A nanobody against isopentenyl-diphosphate isomerase from Peptococcus

An isoleucine on a loop of this Peptococcus isopentenyl-diphosphate isomerase offers a binder both a branched hydrophobic side chain and a backbone open to hydrogen bonding. The starting design, a 115-residue nanobody, gathers around it. All structures and binding outcomes here are computed predictions, and none is a measurement.

Target sequence: MELWELLDAAGSPTGELHRRGDALPQGRYHAIIGVWTLHRQLKRVLITRRAPEKIICPNRWENTGGSVIAGETAPQAAARELREETGLHSTPGDLIQVATIQNGQVFANCFINYTAQPPDSIVLQAEETVDYRWVSLAEIDAIIAAGHFAEPEIIQYRTCRPFLAQALQDL

Starting nanobody: EVQLVESGGGLVQTGDSLRLSCAASGSISGFKAMAWFRQAPGKQRELVARVFRDGITDYADFAKVRFTISRDTAKQTVYLQMSSLRPEDTAVYYCAVHITLKDYWGQGTQVTVSS

This is the structural model for those sequences.
Amino acid sequence: MELWELLDAAGSPTGELHRRGDALPQGRYHAIIGVWTLHRQLKRVLITRRAPEKIICPNRWENTGGSVIAGETAPQAAARELREETGLHSTPGDLIQVATIQNGQVFANCFINYTAQPPDSIVLQAEETVDYRWVSLAEIDAIIAAGHFAEPEIIQYRTCRPFLAQALQDL
Amino acid sequence: EVQLVESGGGLVQTGDSLRLSCAASGSISGFKAMAWFRQAPGKQRELVARVFRDGITDYADFAKVRFTISRDTAKQTVYLQMSSLRPEDTAVYYCAVHITLKDYWGQGTQVTVSS
């Protein structure tokens, strides 16, 4: 049973715990994270493809993401999701938050992660993801234009893109 | 917690029709999509049909002509009307609903179509 602490409209904790999968009450929000991992040597961004058995956005490409669980900080959630979804190791303090985006009843905490792990060391989470790629920003733009990127994550990408471009240039 | 119970499966002849029902216990008022999947022996589970909260439907190619998904919001129920059944439609049919980043699955109902 995964529990979330609900947020108010300002993004502040309410102290209310919520079971993932239950309908969110009106006027209540939850926190998620999104992570854009940049490879220091390849100078490319990691994207993963959702399994065809997902009811929502099957077969679409996305960044690493997930919910902030009750009792963890957003950087802690981001590090946990990276390990679980990709096998990448990161320390919460090394993740760089570049944005917070409200979309519907969600506050998305957006991070940049850097890795020097071998590009072929990605370990996908079975039944959740089926593929991964290291791509340029131009390639992400093309995937979006072709309709193959997960639609909820497009807003996050567009908000983060200037920060991603600068971070890649600085490698 | 949301639980899904399928019914309406059984043994039928080629050419028959069946209507599958899936009733939800617990509130699904926040659902984003409801769906039917099927799994034949030795095969991967595959989408049959999906209906979104806004009423838009989506069908697998094999289902587009012969199957219809519908829902009754008041009863928290999703239906699959299957017509012109064939032996290759033999499978366990699963109901699913997506709510707040989680997919809920029923236990499945067997449909067997004899020649």

Numbering runs sequentially along each chain, without an antibody scheme. The isoleucine is target I55. Binder F37, A96, H98 and D103 lie against it, while binder R50 and D103 hydrogen bond to its backbone. In a second patch, CDR3 residues I99 to K102 meet target W4, R20 and G21, and binder E1 forms a salt bridge with target R19. Every mutation is made in the binder, on the running best, which begins as the starting design.

1. G30->W in CDR1 and I99->N in CDR3. The predicted effect is strongly negative. Binder G30 only grazes target A23, I99 rests against target G21, and the mutant cannot be placed on the target with confidence. A large indole may not fit where glycine sits, and a polar amide may be a poor substitute for a hydrocarbon against the loop, but the two effects cannot be separated. The starting design stays.

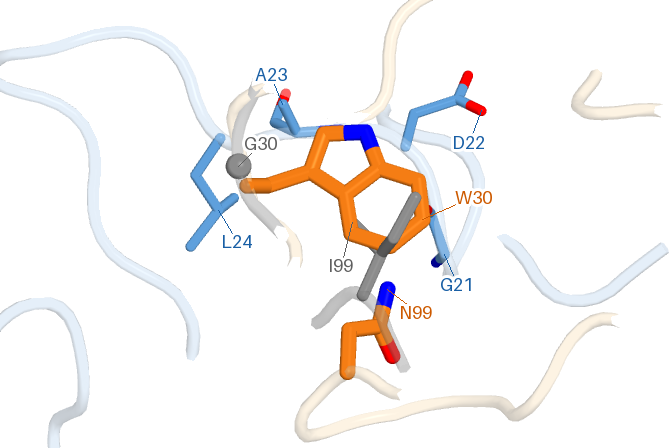
G30->W and I99->N laid onto the earlier design's pose near target G21, D22, A23 and L24, with old side chains gray, new ones orange and target residues blue. Throughout, dashed lines are the polar contacts of just the one model drawn; a bond that most other predictions lack is treated as absent in the text.

2. I99->V in CDR3. This design is predicted to bind worse. Valine touches target G21 just as isoleucine does, so the contacts do not explain the loss. Being one methyl group shorter, it may simply cover less of the loop in this setting. The mutation is set aside.

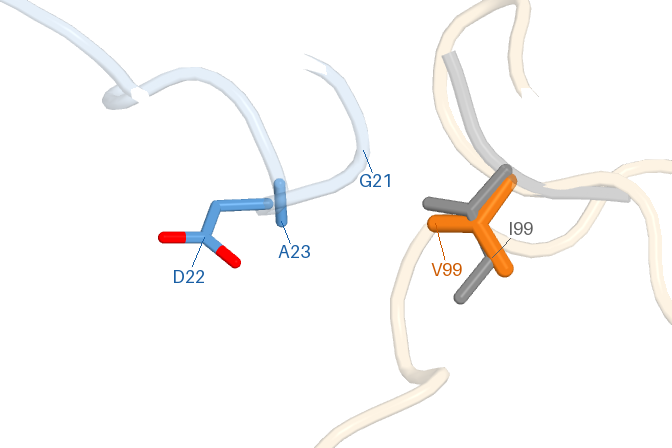
I99->V beside target G21, D22 and A23.

3. R50->L in CDR2 and I99->H in CDR3. Predicted affinity decreases sharply. Binder R50 hydrogen bonds to the backbone of target I55, which a leucine side chain cannot do, and histidine brings a polar ring to the spot where I99 meets target G21. No dependable binding arrangement emerges. Either mutation could be responsible, and neither is kept.

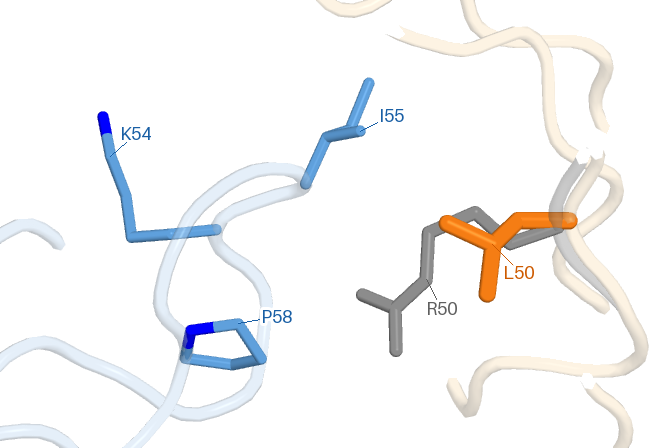
R50->L laid onto the earlier design's pose, near target K54, I55 and P58.

4. L101->Y in CDR3. Predicted affinity increases. The main contact of binder L101 is a hydrogen bond from its backbone to target R20. Tyrosine keeps that bond and adds side-chain contact with target W4 and H30, both in strands. Its longer, flat side chain probably reaches aromatic surface that leucine leaves uncovered. Binder R50 also settles against target I55. This design becomes the running best.

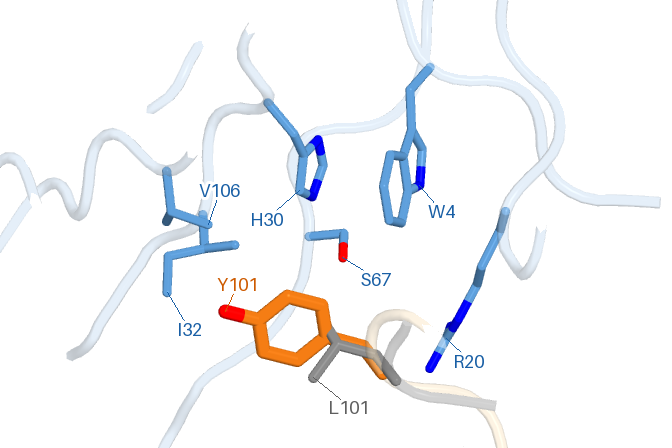
L101->Y among target W4, R20, H30, I32, S67 and V106.

5. G30->L in CDR1 and Y101->W in CDR3. The modelled interaction gets much weaker. Before the change, binder G30 brushes target A23, and Y101 contacts target W4 and H30 while bonding to R20 through its backbone. Afterwards the placement of the nanobody is uncertain. Both mutations add bulk, so crowding at either position is plausible. The running best keeps G30 and Y101.

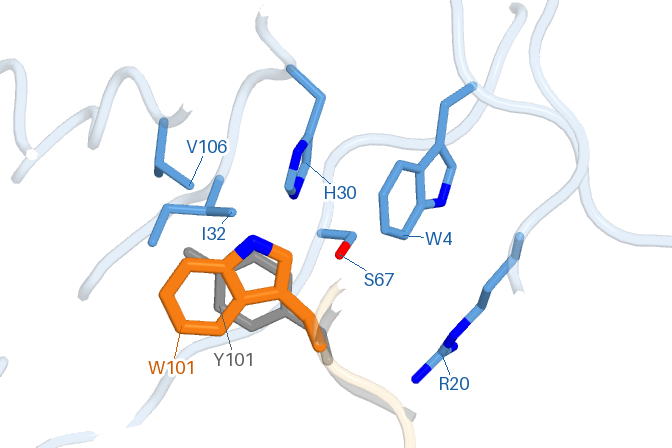
Y101->W with target W4, R20, H30, I32, S67 and V106.

6. S29->T and G30->K, both in CDR1. The design is predicted to bind far worse. The original residues each make only glancing contact with target A23, yet the mutant has no convincing docked position. Such light contacts explain little. CDR1 may need the flexibility of glycine, or lack room for larger side chains, though G30 has not been changed on its own. Both mutations are dropped.

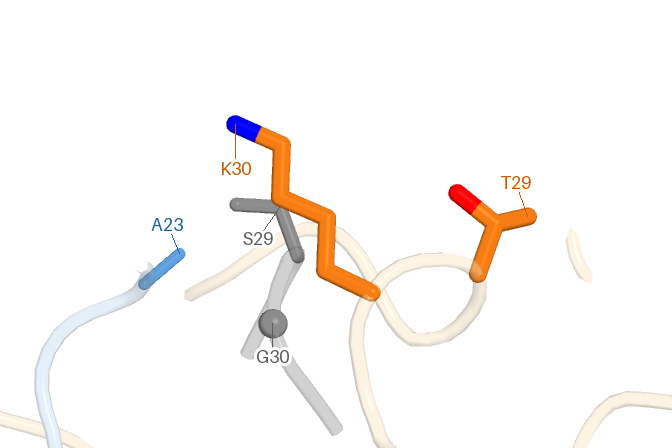
S29->T and G30->K next to target A23.

7. D103->E in CDR3. The predicted effect is negative, and large. Binder D103 lies against target I55 and hydrogen bonds to its backbone, whereas the glutamate version yields no reliable complex. The mutation looks conservative, but an extra methylene moves the negative charge, perhaps toward target E53 or toward backbone carbonyls to which a carboxylate cannot donate a hydrogen bond. The running best is unchanged.

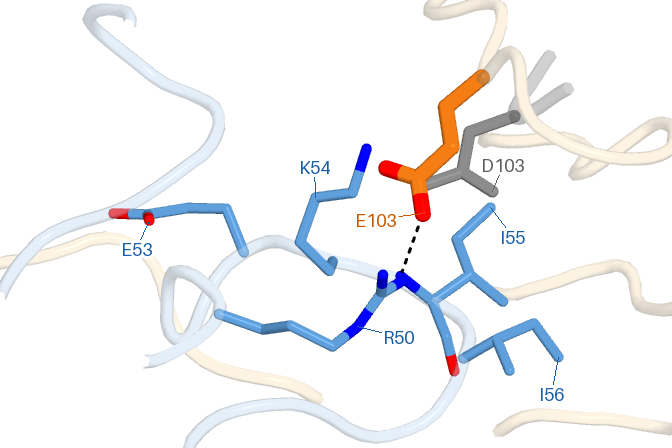
D103->E near target R50, E53, K54, I55 and I56.

8. F52->R in CDR2 and Y104->P in CDR3. Predicted affinity decreases steeply. Binder F52 skims target I56 and Y104 leans on target G21, and with both replaced the binding mode is left unresolved. Arginine puts a charge beside a hydrophobic residue, while proline removes an aromatic ring and constrains the backbone at the end of CDR3. Either could do harm, and the pair is discarded.

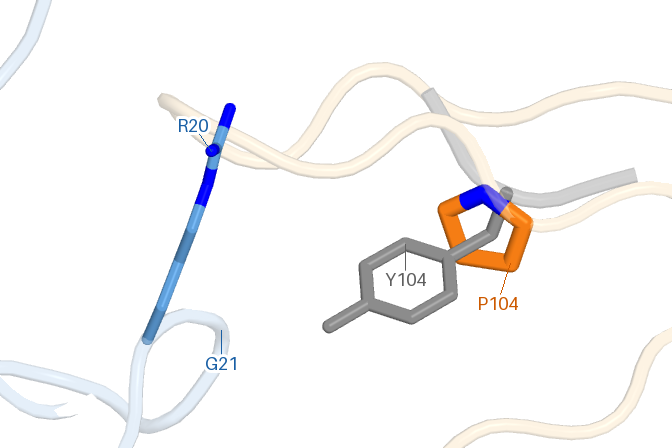
Y104->P beside target R20 and G21.

9. D103->Q in CDR3. The modelled interaction gets stronger. Where aspartate engages only target I55, glutamine hydrogen bonds to the backbone of both E53 and I55 and lies along K54 and I55. Glutamine is about as long as the glutamate of design 7, so the likely advantage is its neutral amide, which can donate as well as accept hydrogen bonds. The nanobody also shifts on the target. In CDR1, binder S27 now hydrogen bonds to target D22, and S29 to the backbone of G21 and A23, while binder Y101 gives up its bond to target R20 and its contact with H30. This is the new running best, carrying Y101 and Q103.

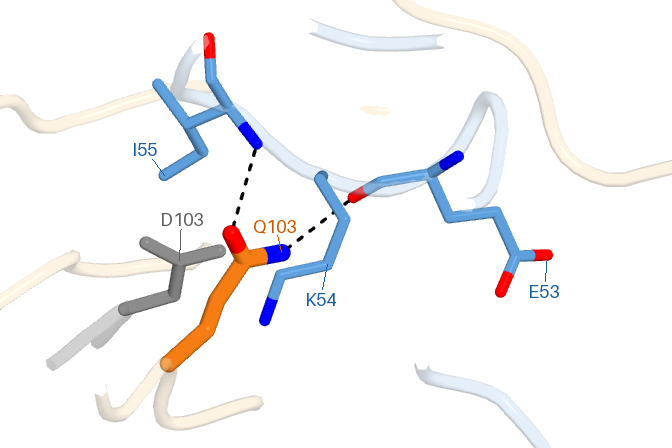
D103->Q alongside target E53, K54 and I55.

10. A33->I in CDR1 and Y101->D in CDR3. This pair is predicted to bind much worse. Binder A33 sits at the fringe of target I55 and I56, and since the shift Y101 lies against target I32, G65 and G66. The mutant finds no trustworthy position. Aspartate trades a broad ring for a short charged group on a largely nonpolar surface, and isoleucine may crowd the I55 loop, but their shares of the loss are unknown. Neither is carried forward.

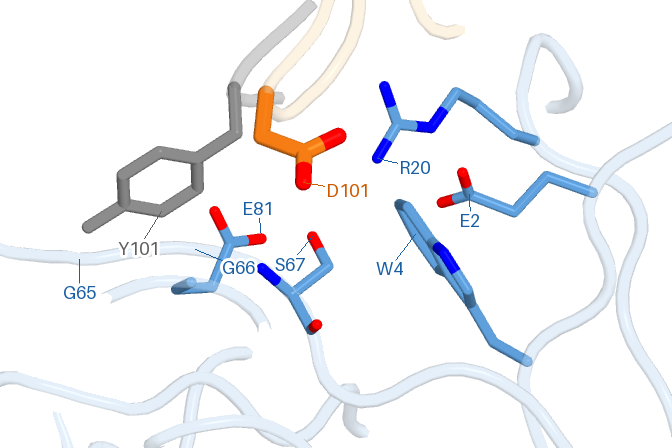
Y101->D laid onto the earlier design's pose, with target W4, R20, G65, G66 and S67 among its neighbours.

11. S29->A in CDR1. Predicted affinity is essentially unchanged. Alanine preserves the backbone-to-backbone hydrogen bond with target G21 and loses the bond that serine makes to the backbone of A23. The hydroxyl therefore seems to contribute little. With nothing gained, the running best retains S29.

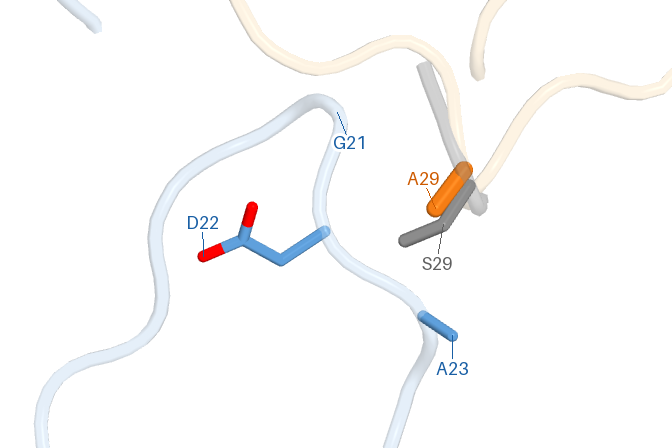
S29->A next to target G21, D22 and A23.

12. G30->M in CDR1 and Y101->W in CDR3. The predicted effect is negative. Methionine keeps the backbone bond that G30 now makes with target G21 and spreads over G21, D22, A23 and L24, and binder S27 and S29 add contacts to the same loop. CDR3, however, loses ground. Tryptophan touches target I32 but no longer G65 or G66, binder I99 leaves target G21, and binder T100 loses a backbone hydrogen bond to target R20. The gains in CDR1 apparently fail to repay these losses, though which mutation causes them is unclear. The design is not kept.

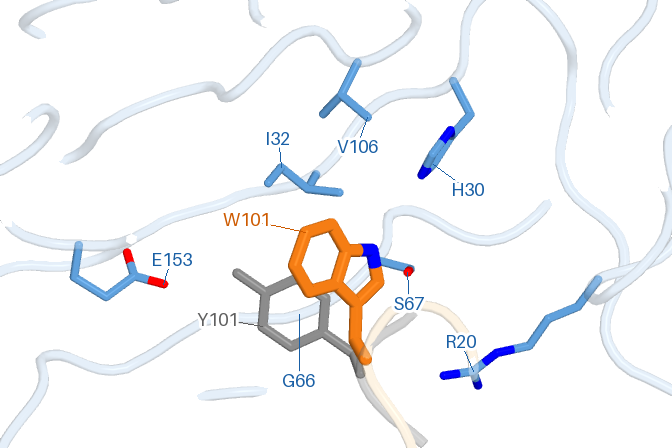
Y101->W surrounded by target R20, H30, I32, G66, S67 and V106.

13. F52->M in CDR2. The modelled interaction is about as strong as before. Phenylalanine rests on target I56 in the running best, and methionine does the same. A hydrophobic side chain of similar size seems to be enough here, with or without a ring. F52 stays.

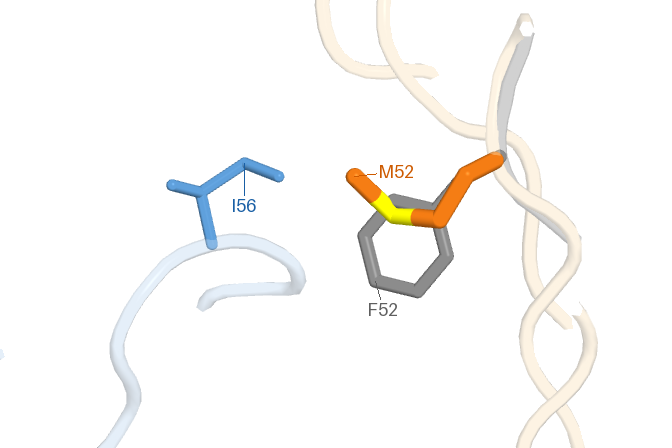
F52->M against target I56.

14. Q103->P in CDR3. Predicted affinity decreases greatly. Binder Q103 hydrogen bonds to the backbone of target E53 and I55 and lies along K54 and I55, and the proline version has no credible placement. Proline has neither a polar side chain nor a backbone NH, and it may also distort the base of CDR3. The running best keeps its glutamine.

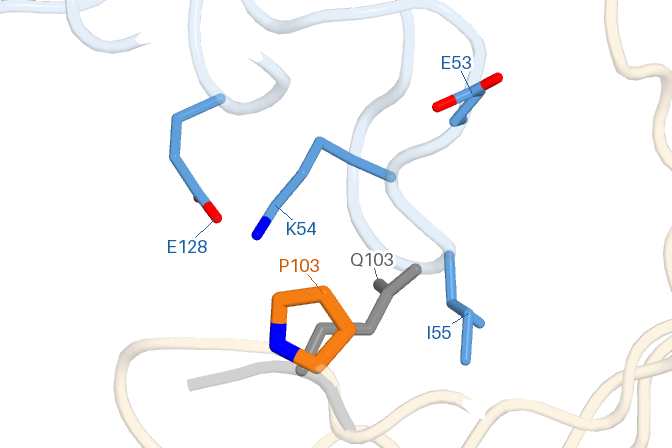
Q103->P laid onto the earlier design's pose, near target E53, K54, I55 and E128.

15. V97->E in CDR3. The design is predicted to bind far worse. Valine and glutamate both have only marginal contact with target I55, so direct contacts do not account for the drop. Elsewhere, binder T100 loses its backbone bond to target R20, while S29 gains contact with target A23. Valine may support CDR3 from within the nanobody, where a charge would be poorly tolerated. V97 is retained.

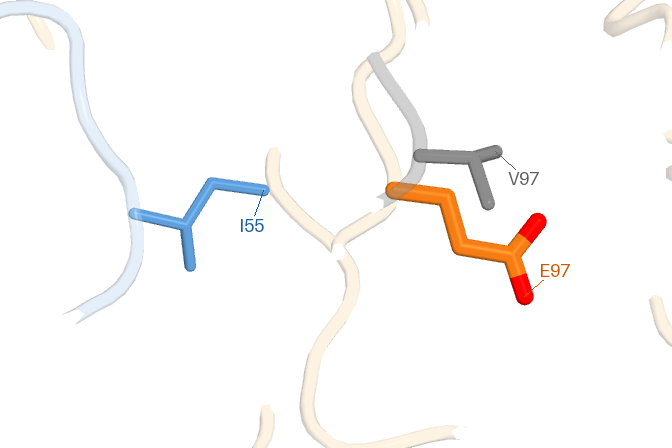
V97->E near target I55.

16. A96->V and T100->D, both in CDR3. The predicted effect is heavily negative. Valine touches target I55 as alanine does. Aspartate keeps the contact that threonine has with target W4, exchanges the backbone bond to R20 for a salt bridge, and hydrogen bonds to target S67. Binder S27 and A33 also gain contact with target D22 and I55, respectively. In the framework, however, binder F37 comes away from target I55 and binder R45 loses a salt bridge with target E53. Valine may wedge that patch apart, or aspartate may pull CDR3 out of position. A new salt bridge is no guarantee of a better prediction, and both mutations are dropped.

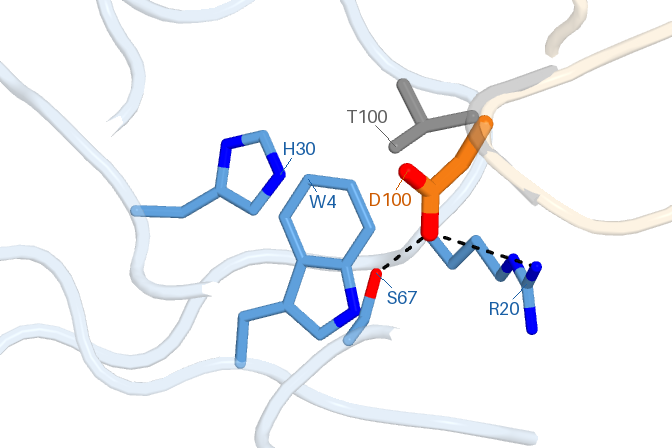
T100->D with target W4, R20, H30 and S67.

17. F31->N in CDR1. The predicted effect is neutral. Neither phenylalanine nor asparagine makes a lasting contact with the target, which probably explains why so large a chemical change matters so little. The running best stays as it is.

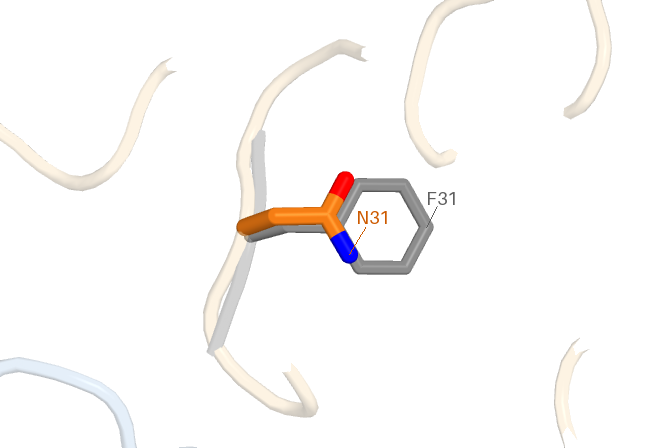
F31->N, with no target residue close enough to be drawn.

18. I99->V and T100->S, both in CDR3. The design is predicted to bind better. Binder I99 touches target R20 and G21, and valine keeps only G21. Serine preserves the contact with target W4 and the backbone bond to R20, and it adds packing against R20 and a hydrogen bond to the backbone of G21. Binder Y101 regains target W4 and leaves G66, while binder K102 loses contact with target R20. The smaller pair may let CDR3 nestle closer to the loop. I99->V alone is unfavorable in design 2, but that is a different background and T100->S is never tried alone, so the credit belongs to the pair. This design becomes the running best.

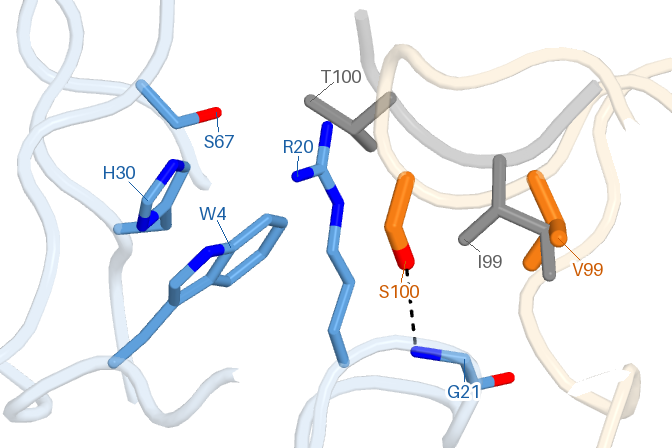
I99->V and T100->S among target W4, R20, G21, H30 and S67.

The best design overall is design 18, which carries I99->V, T100->S, L101->Y and D103->Q, all in CDR3. It is predicted to bind far better than the starting nanobody, although confidence in its modelled interface is only moderate.

Final nanobody: EVQLVESGGGLVQTGDSLRLSCAASGSISGFKAMAWFRQAPGKQRELVARVFRDGITDYADFAKVRFTISRDTAKQTVYLQMSSLRPEDTAVYYCAVHVSYKQYWGQGTQVTVSS

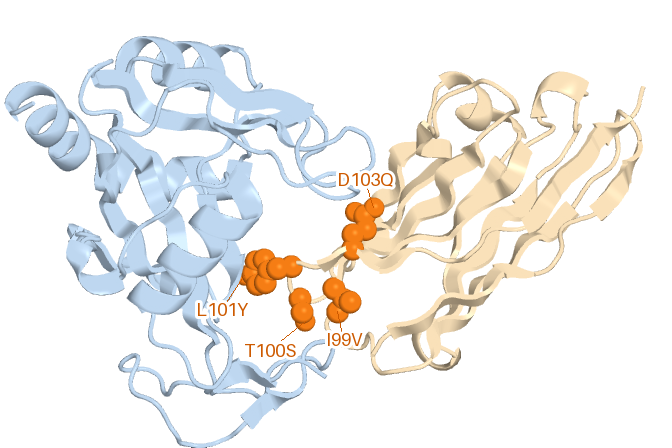
The whole final complex, with the target pale blue, the binder pale orange and the side chains that differ from the start shown as orange spheres.

On this target, the predictions favor a binder that grips two loops and covers the strand surface beside them. At target E53 to I56 they favor hydrophobic enclosure combined with hydrogen bonds to the backbone. Binder A35, F37, R50, A96 and H98 surround target I55, and binder W105 lies against target E53. Phenylalanine or methionine at binder position 52 covers target I56. Binder R50 bonds to the I55 backbone, and position 103 does best with the neutral amide of glutamine.

At target R20 to A23 the predictions favor small residues and close backbone contact. These come from binder V99 with S100, and from serine or alanine at 29 next to G30, with binder S27 bonding to target D22. Tyrosine is the preferred residue at binder position 101, where it covers target W4 and I32. Binder position 31 accepts asparagine as readily as phenylalanine.

The clearest things to avoid, each predicted to be costly on its own, are glutamate or proline at binder position 103 and glutamate at 97. Larger residues at 30, tryptophan or aspartate at 101, polar residues at 99, replacement of R50 and extra bulk at 33 or 96 also appear only in designs with weaker predicted binding. Each comes with a second mutation, so those warnings are less certain.